Q: How does an antibody grip a site crowded with carboxylates, with only a few hydrophobic side chains among them? The target is a putative Se/S carrier protein-like domain-containing protein from Clostridiaceae.

Target: MDFYLLVFKNTTDALVGEEDLKKHEIPHAVYPTPPQIIGSCGISMRFTETELPKVEERLEDGLMYKALYKLSKISIMKIKENEAS

Starting antibody Fv: VH: QVQLVQSGAEVKKPGSSVKVSCKASGGTFNDYLISWVRQAPGQGLEYLGWINMYSLATKYNEKFKGRVTITADKSTSTAYMELSSLRSEDTAVYYCARNAIFTDSLLLFGYWGQGTMVTVSS VL: DVVMTQSPLSLPVTLGQPASISCRSSQSLLDSNGNNQLYWFQQRPGQSPRRLIYKGSYRRSGVPDRFSGSGSGTDFTLKISRVEAEDVGVYYCMQGIQEPYTFGQGTKLEIK

Folding the sequences together gives this model.
């Protein structure tokens, strides 16, 4: 199945992101950042399409991120780069 | 916490212009749009347009094309909406609101300013 | 433009009873990702609008769970399971599928 990956610039942002998702009871998994994604923290947050709108709400509220990716069986596709980061 | 603070109420004569400001604070680490919506007394909500606070790209509701100009000052995180050739039917509360940009679609109007009353009377 | 039609326009409700507001659009609000681009806002007397529901059925964090959104395509409903005094105000649906974004006429909820 396809998954989404919230990628962070550094470890501090990743830890803040994980804590925020837990606080808001948004289903997620800690996921090793694929090595093809260079210049990011080695820890990312994985979630499914079902959670995407709720994760978007957290980003709307100011949770810092570097980029959002969609992972499929055959691709790693960047969906959004945070232009303010 | 995200906050949008607007400039104060204005009383204007027909034929003049008004410029309303909207300063964004909090949550500015992510890219966003500032949109403008108005509400005439006792009436519903009417969308005017938006500005992307990073690219400065704009888009307008065609109904207001030629009379509305939306601009921004990136250094102060402040958007401006100017409405020209004012008429009495432009009397309304003018709101700014914030749209988040994450995927091909937007997350709309998550935060609203307090509103700016603009009264147009002779 | 997409036309948004709310009913009823006036909704007197007894405290503690449920309330239901209907919103219909002149075209489907379902986007290519399967999301309904339908929003619900609450405007309490003298206040700015506040987003309650986004993308059809998602309740914004901090909104009481007595509020729920449902529906798909062209027909949508906002429900309040047990109306409280603080729920007095005007409720607007809005479509986000295409610009210009358009609102319903509003439903004024009052305690009778």

A: It has to make up for the water it strips from those charges, across an acidic helix and the neighbouring C-terminal stretch. Every structure and outcome here is computed, not measured. Antibody residues carry HC or LC for heavy or light chain, and unprefixed residues are the target's. Numbering is sequential along each chain.

Q: Does LC Y54->H improve binding to the target?

A: No, it is predicted to make binding worse. This framework tyrosine rests against P53 and E57 and hydrogen-bonds to E57. Histidine keeps no lasting contact, probably because its reach is shorter.

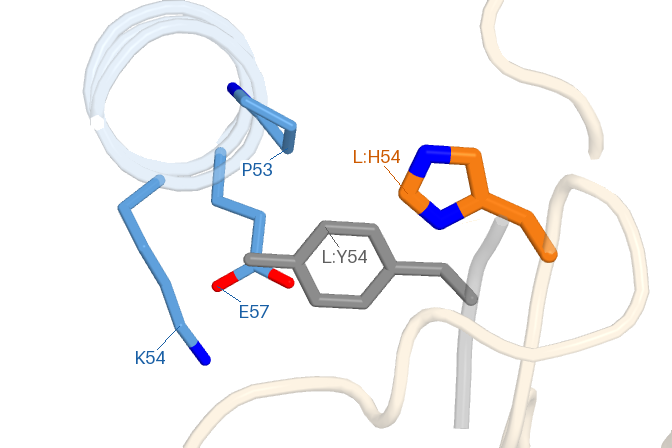
LC Y54->H near P53, K54 and E57, with the old side chain gray, the new one orange and target residues blue. Throughout, dashed lines are the polar contacts of just the one model drawn; some don't hold up in repeat predictions, and the text doesn't count them.

Q: Should HC R98->N with HC F102->Y go into the affinity-maturation round?

A: No; the pair seems to undermine predicted binding severely. In CDR-H3, HC R98 hydrogen-bonds to the E60 backbone, while HC F102 nestles among E56, L59, E60 and Y65. The variant cannot be placed reliably on the target, and neither mutation can be blamed alone.

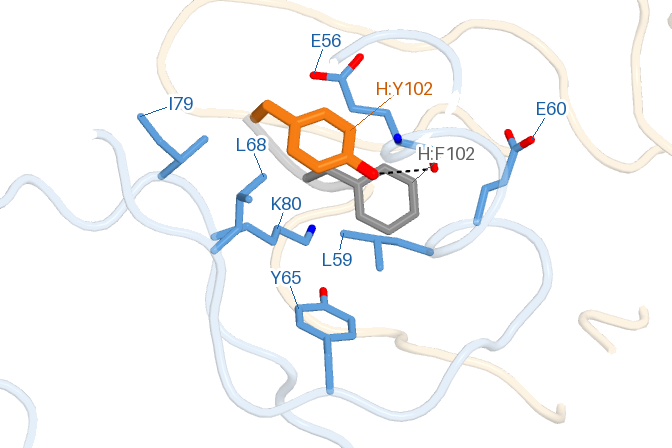
HC F102->Y with target E56, L59, E60 and Y65.

Q: Claim: the variant with HC D31->M and LC R59->K binds better than the parent sequence, the best design so far. Agree or disagree?

A: Disagree; it is modelled to bind worse. Methionine in CDR-H1 gives up a salt bridge to K80 and a backbone hydrogen bond to N82, though it also removes a like charge near E83. LC R59 only grazes E57, and lysine there makes no steady contact. The HC mutation is the likelier cause, but it is not isolated.

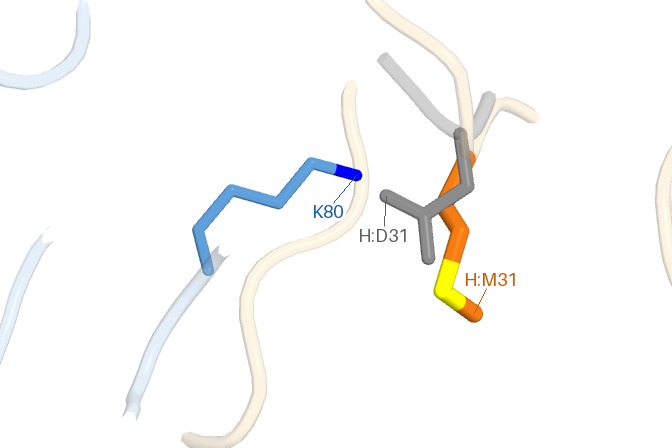
HC D31->M beside K80, with the old binder laid onto the new pose.

Q: Is binding lost with HC F102->E?

A: Yes, predicted binding declines sharply, and no dependable pose emerges. A carboxylate replaces the ring lying against L59, between E56 and E60, so lost hydrophobic contact and charge repulsion are both plausible causes.

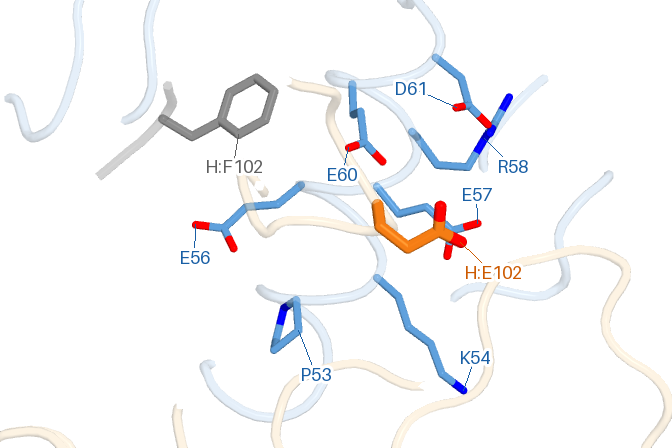
HC F102->E laid onto the earlier design's pose, with E56, E57 and E60.

Q: Does HC F29->T leave binding intact?

A: Yes, and it is predicted to improve it. The CDR-H1 phenylalanine leans on M64, whereas threonine hydrogen-bonds to the E83 backbone. HC T28 and HC N30 gain bonds to the backbones of G62 and E83, which apparently outweigh a few contacts lost elsewhere. This variant becomes the parent sequence.

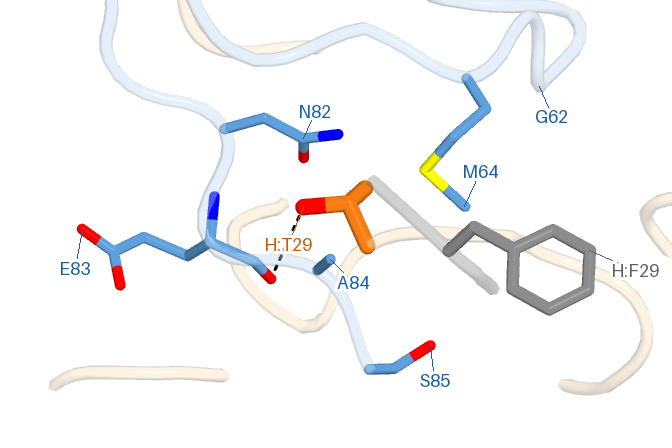
HC F29->T with target G62, M64 and E83.

Q: Does HC I101->W with HC F102->R improve binding?

A: No, computed binding is far worse. In the parent sequence, the HC I101 backbone bonds to K80 and HC F102 touches E56, L59 and K80. The variant has no trustworthy pose, so the effects of added bulk and added charge cannot be separated.

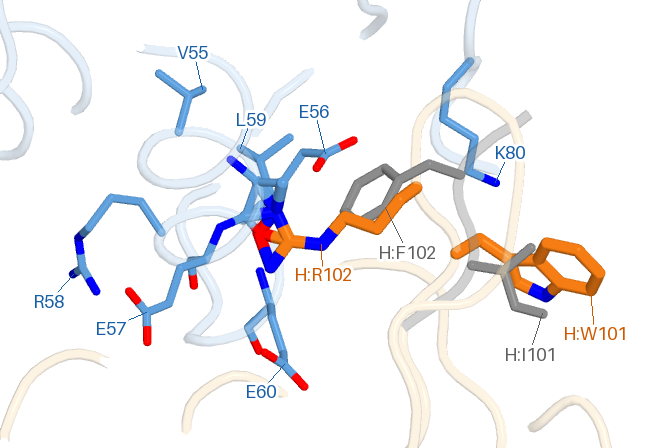
HC I101->W and HC F102->R with E56, L59, E60 and K80.

Q: Should LC Y58->W go into the affinity-maturation round?

A: No; it seems to weaken binding in the prediction. Either ring at this CDR-L2 position lies against P53 and K54. HC D104 ends up near the like-charged E56, but the local contacts do not explain the decline.

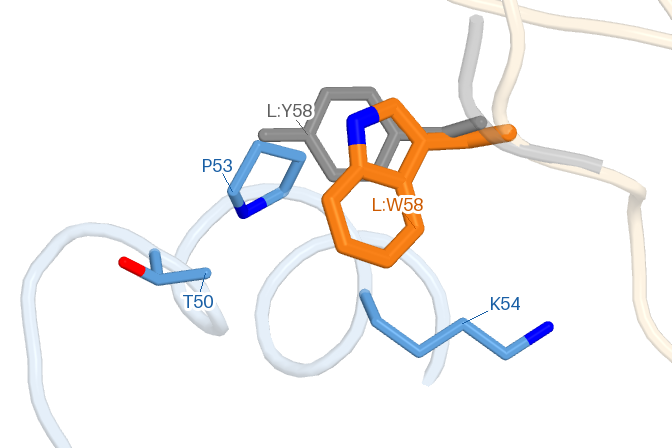
LC Y58->W with target T50, P53 and K54.

Q: Claim: the HC T28->A variant is a better binder than the parent sequence. Agree or disagree?

A: Disagree; it is expected to bind worse. Alanine still touches G62 and M64 but has no hydroxyl for the G62 backbone. Its own backbone bonds to N82 instead of S85, and HC N30 lets go of E83 and S85. Threonine may therefore help position CDR-H1.

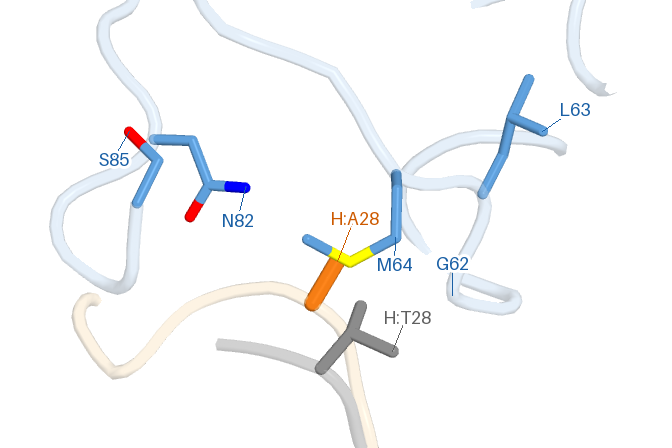
HC T28->A with target G62, M64, N82 and S85.

Q: Is binding lost with LC N33->R and LC N35->R together?

A: No, predicted binding gains. These CDR-L1 asparagines only brush E49 and P53, respectively, while both arginines form salt bridges with E49. LC R33 also hydrogen-bonds to Y4, and LC R35 bonds to the E49 backbone and meets P53. Long cationic side chains seem to suit this acidic edge, although LC K55 loses its bridge to E56. Both mutations join the parent sequence.

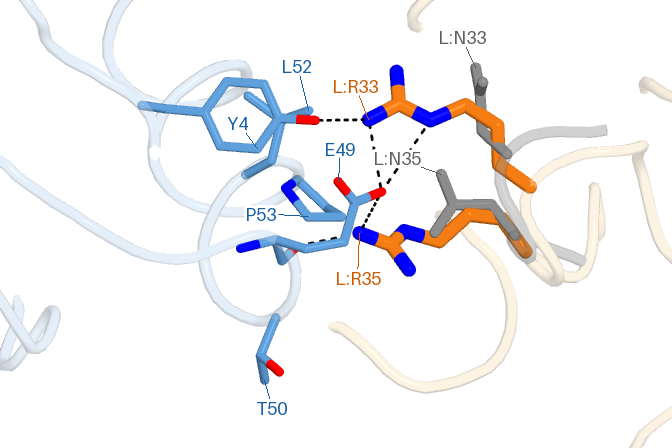
LC N33->R and LC N35->R with Y4, E49 and P53.

Q: Does HC T28->E leave binding intact?

A: No, it impairs modelled binding. Glutamate keeps M64 but loses G62, and its backbone bond moves from S85 to A84. HC T29 and HC N30 lose their bonds to E83. As with alanine, removing the hydroxyl appears to unsettle the neighbours.

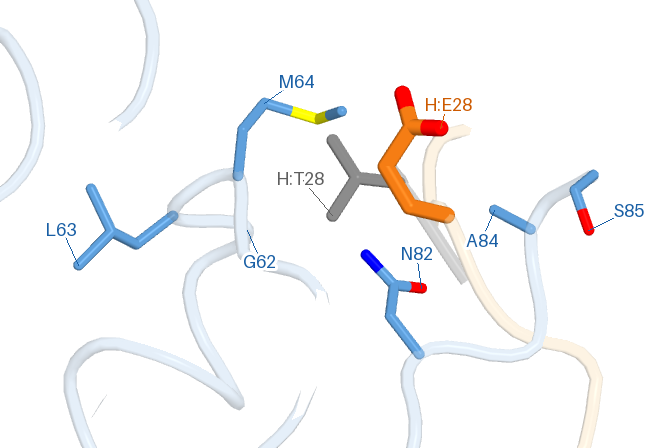
HC T28->E with target G62, M64, A84 and S85.

Q: Does HC L107->W improve binding to the target?

A: No, it makes predicted binding much worse. The CDR-H3 leucine sits against E57 and E60. Tryptophan keeps both and adds P53 and E56, including a hydrogen bond to the latter, yet CDR-H1 loses contacts with E83 and S85. The larger ring may shift the antibody, gaining locally at a cost farther away.

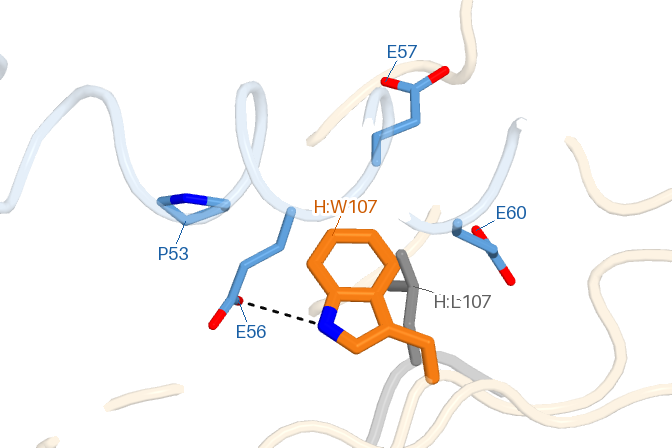
HC L107->W with target P53, E56, E57 and E60.

Q: Should LC R33->Y go into the affinity-maturation round?

A: Optional; computed binding seems unaffected. Tyrosine loses the Y4 hydrogen bond and the E49 salt bridge, hardly reaching that glutamate. This suggests that LC R35 is the more useful of the paired arginines. The parent sequence keeps LC R33.

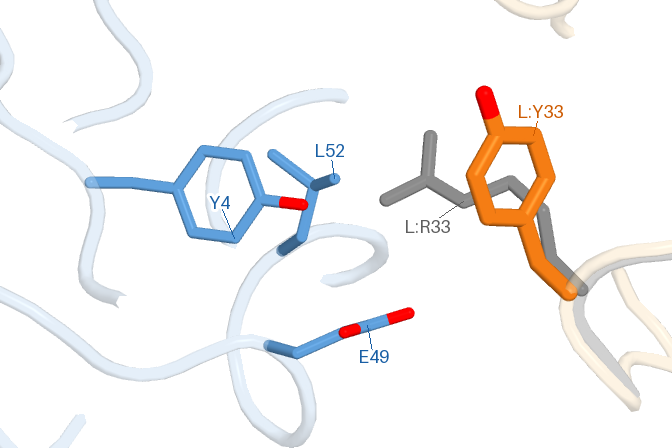
LC R33->Y with target Y4, E49 and L52.

Q: Claim: the variant with HC F102->R alone binds better than the parent sequence. Agree or disagree?

A: Disagree; it is predicted to bind far worse. Arginine retains the ring's contact with E56 but loses L59, and several HC contacts with E83 disappear. Even among acidic residues, a positive charge seems a poor substitute for hydrophobic packing.

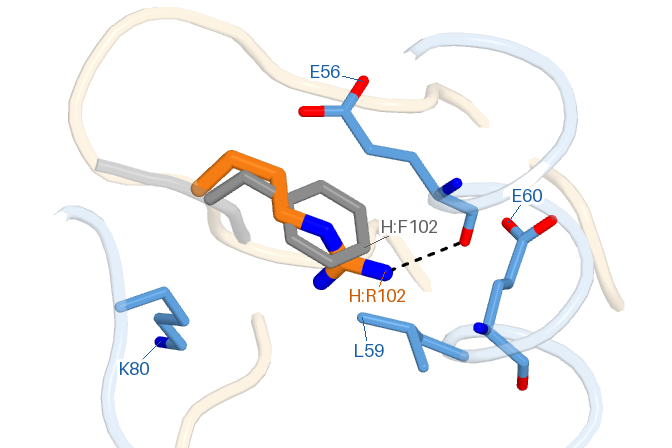
HC F102->R with target E56, L59, E60 and K80.

Q: Is binding lost with HC T103->D plus HC S105->T?

A: No, it is preserved in the prediction. Aspartate stays against I79 but drops threonine's hydrogen bond to that residue's backbone. At HC 105, also in CDR-H3, either side chain merely skims E56. Neither mutation is carried forward.

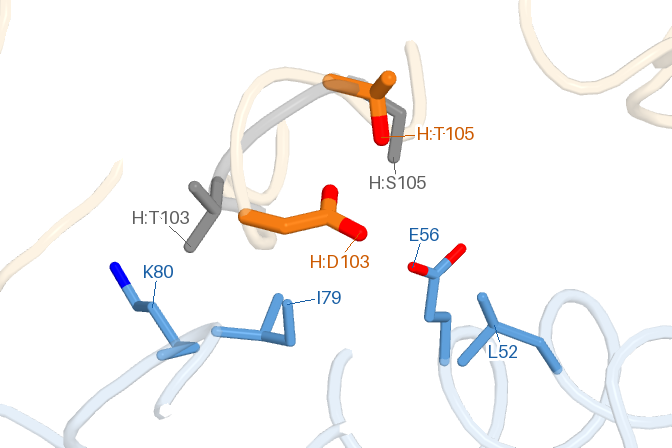
HC T103->D and HC S105->T with E56, I79 and K80.

Q: Does HC T103->G leave binding intact?

A: Yes, and modelled binding improves. Glycine gives up the hydrogen bond and packing at I79, retaining only a faint touch on I79 and K80. HC L107 gains E56, while LC R33 loses its bonds to Y4 and E49. These contacts do not readily explain the gain; glycine may let CDR-H3 settle with less strain. The mutation enters the parent sequence.

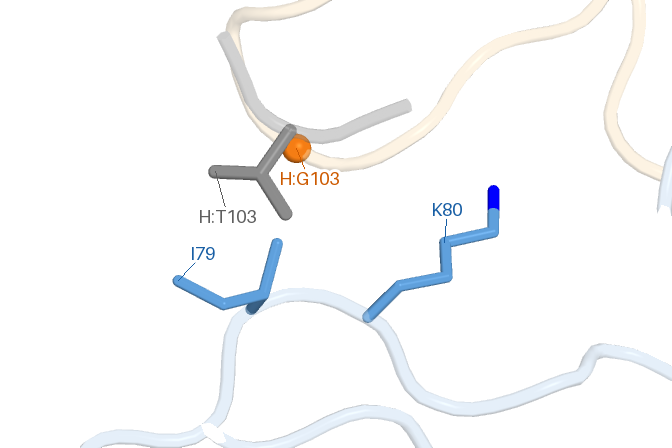
HC T103->G with target I79 and K80.

Q: Does HC T29->D improve binding?

A: No, it is predicted to be roughly neutral. Threonine's bonds to E83 and S85 give way to a hydrogen bond with Y65 and a salt bridge with K80, and its neighbours lose some hold on the target's tail. Gains and losses apparently balance, and HC T29 stays.

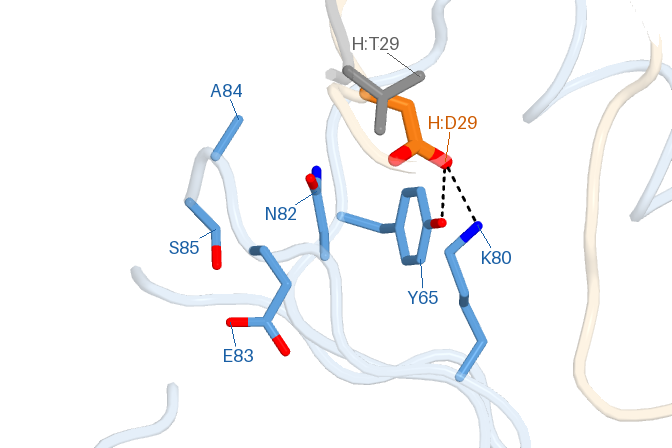
HC T29->D with target Y65, K80, E83 and S85.

Q: Should HC L107->R go into the affinity-maturation round?

A: No; it is expected to undermine binding badly. Leucine now lies against E56, E57 and E60, but with arginine no convincing complex forms. Given the tryptophan result, this spot probably needs a compact side chain more than a complementary charge.

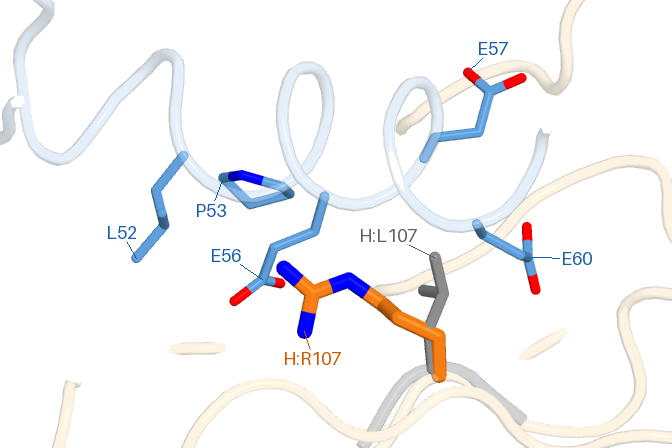
HC L107->R laid onto the earlier design's pose, with E56, E57 and E60.

Q: Claim: the LC K55->F variant is a better binder than the parent sequence. Agree or disagree?

A: Disagree; computed binding is about equal. Phenylalanine in CDR-L2 settles against P53, which lysine scarcely reaches. Meanwhile LC R35 switches its salt bridge from E49 to E56, and HC L107 loses E56. The trade looks even, and the mutation is not kept.

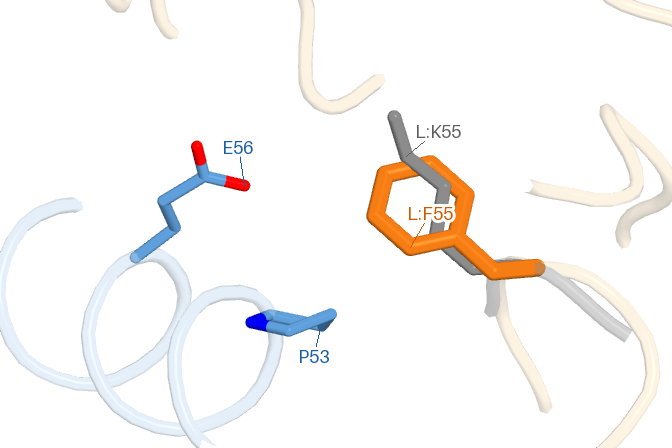
LC K55->F with target P53 and E56.

Q: Which design ranks highest overall?

A: The one carrying HC F29->T, HC T103->G, LC N33->R and LC N35->R. It is predicted to bind far better than the start, with a confidently modelled interface.

Its sequence: VH: QVQLVQSGAEVKKPGSSVKVSCKASGGTTNDYLISWVRQAPGQGLEYLGWINMYSLATKYNEKFKGRVTITADKSTSTAYMELSSLRSEDTAVYYCARNAIFGDSLLLFGYWGQGTMVTVSS VL: DVVMTQSPLSLPVTLGQPASISCRSSQSLLDSRGRNQLYWFQQRPGQSPRRLIYKGSYRRSGVPDRFSGSGSGTDFTLKISRVEAEDVGVYYCMQGIQEPYTFGQGTKLEIK

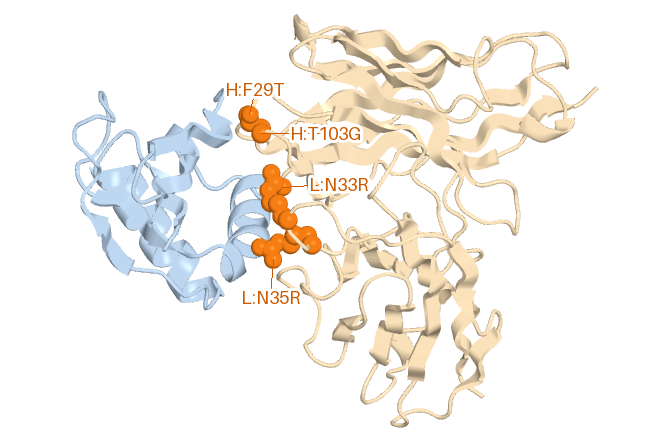
The whole final complex, with the target pale blue, the binder pale orange and side chains that differ from the start as orange spheres.

Q: What does this target want from a binder?

A: The predictions favor hydrophobic side chains of the appropriate size against the acidic helix: phenylalanine at HC 102, reaching L59, and leucine at HC 107. Around them they favor tyrosines at LC 54 and LC 58 over P53, and arginine in CDR-L1 near E49, probably most usefully at LC 35. Salt bridges from LC R51 to E60 and from HC D31 to K80 also feature in the best design.

Toward the target's tail, they favor small hydrogen-bonding residues: threonine at HC 28, and threonine or aspartate at HC 29. Glycine is preferred at HC 103, while LC 33 and LC 55 each tolerate an aromatic replacement.

They argue most strongly against charge of either sign at HC 102 and against tryptophan or arginine at HC 107. On this surface, added positive charge appears useful at the rim, while the centre seems to depend on a close hydrophobic fit.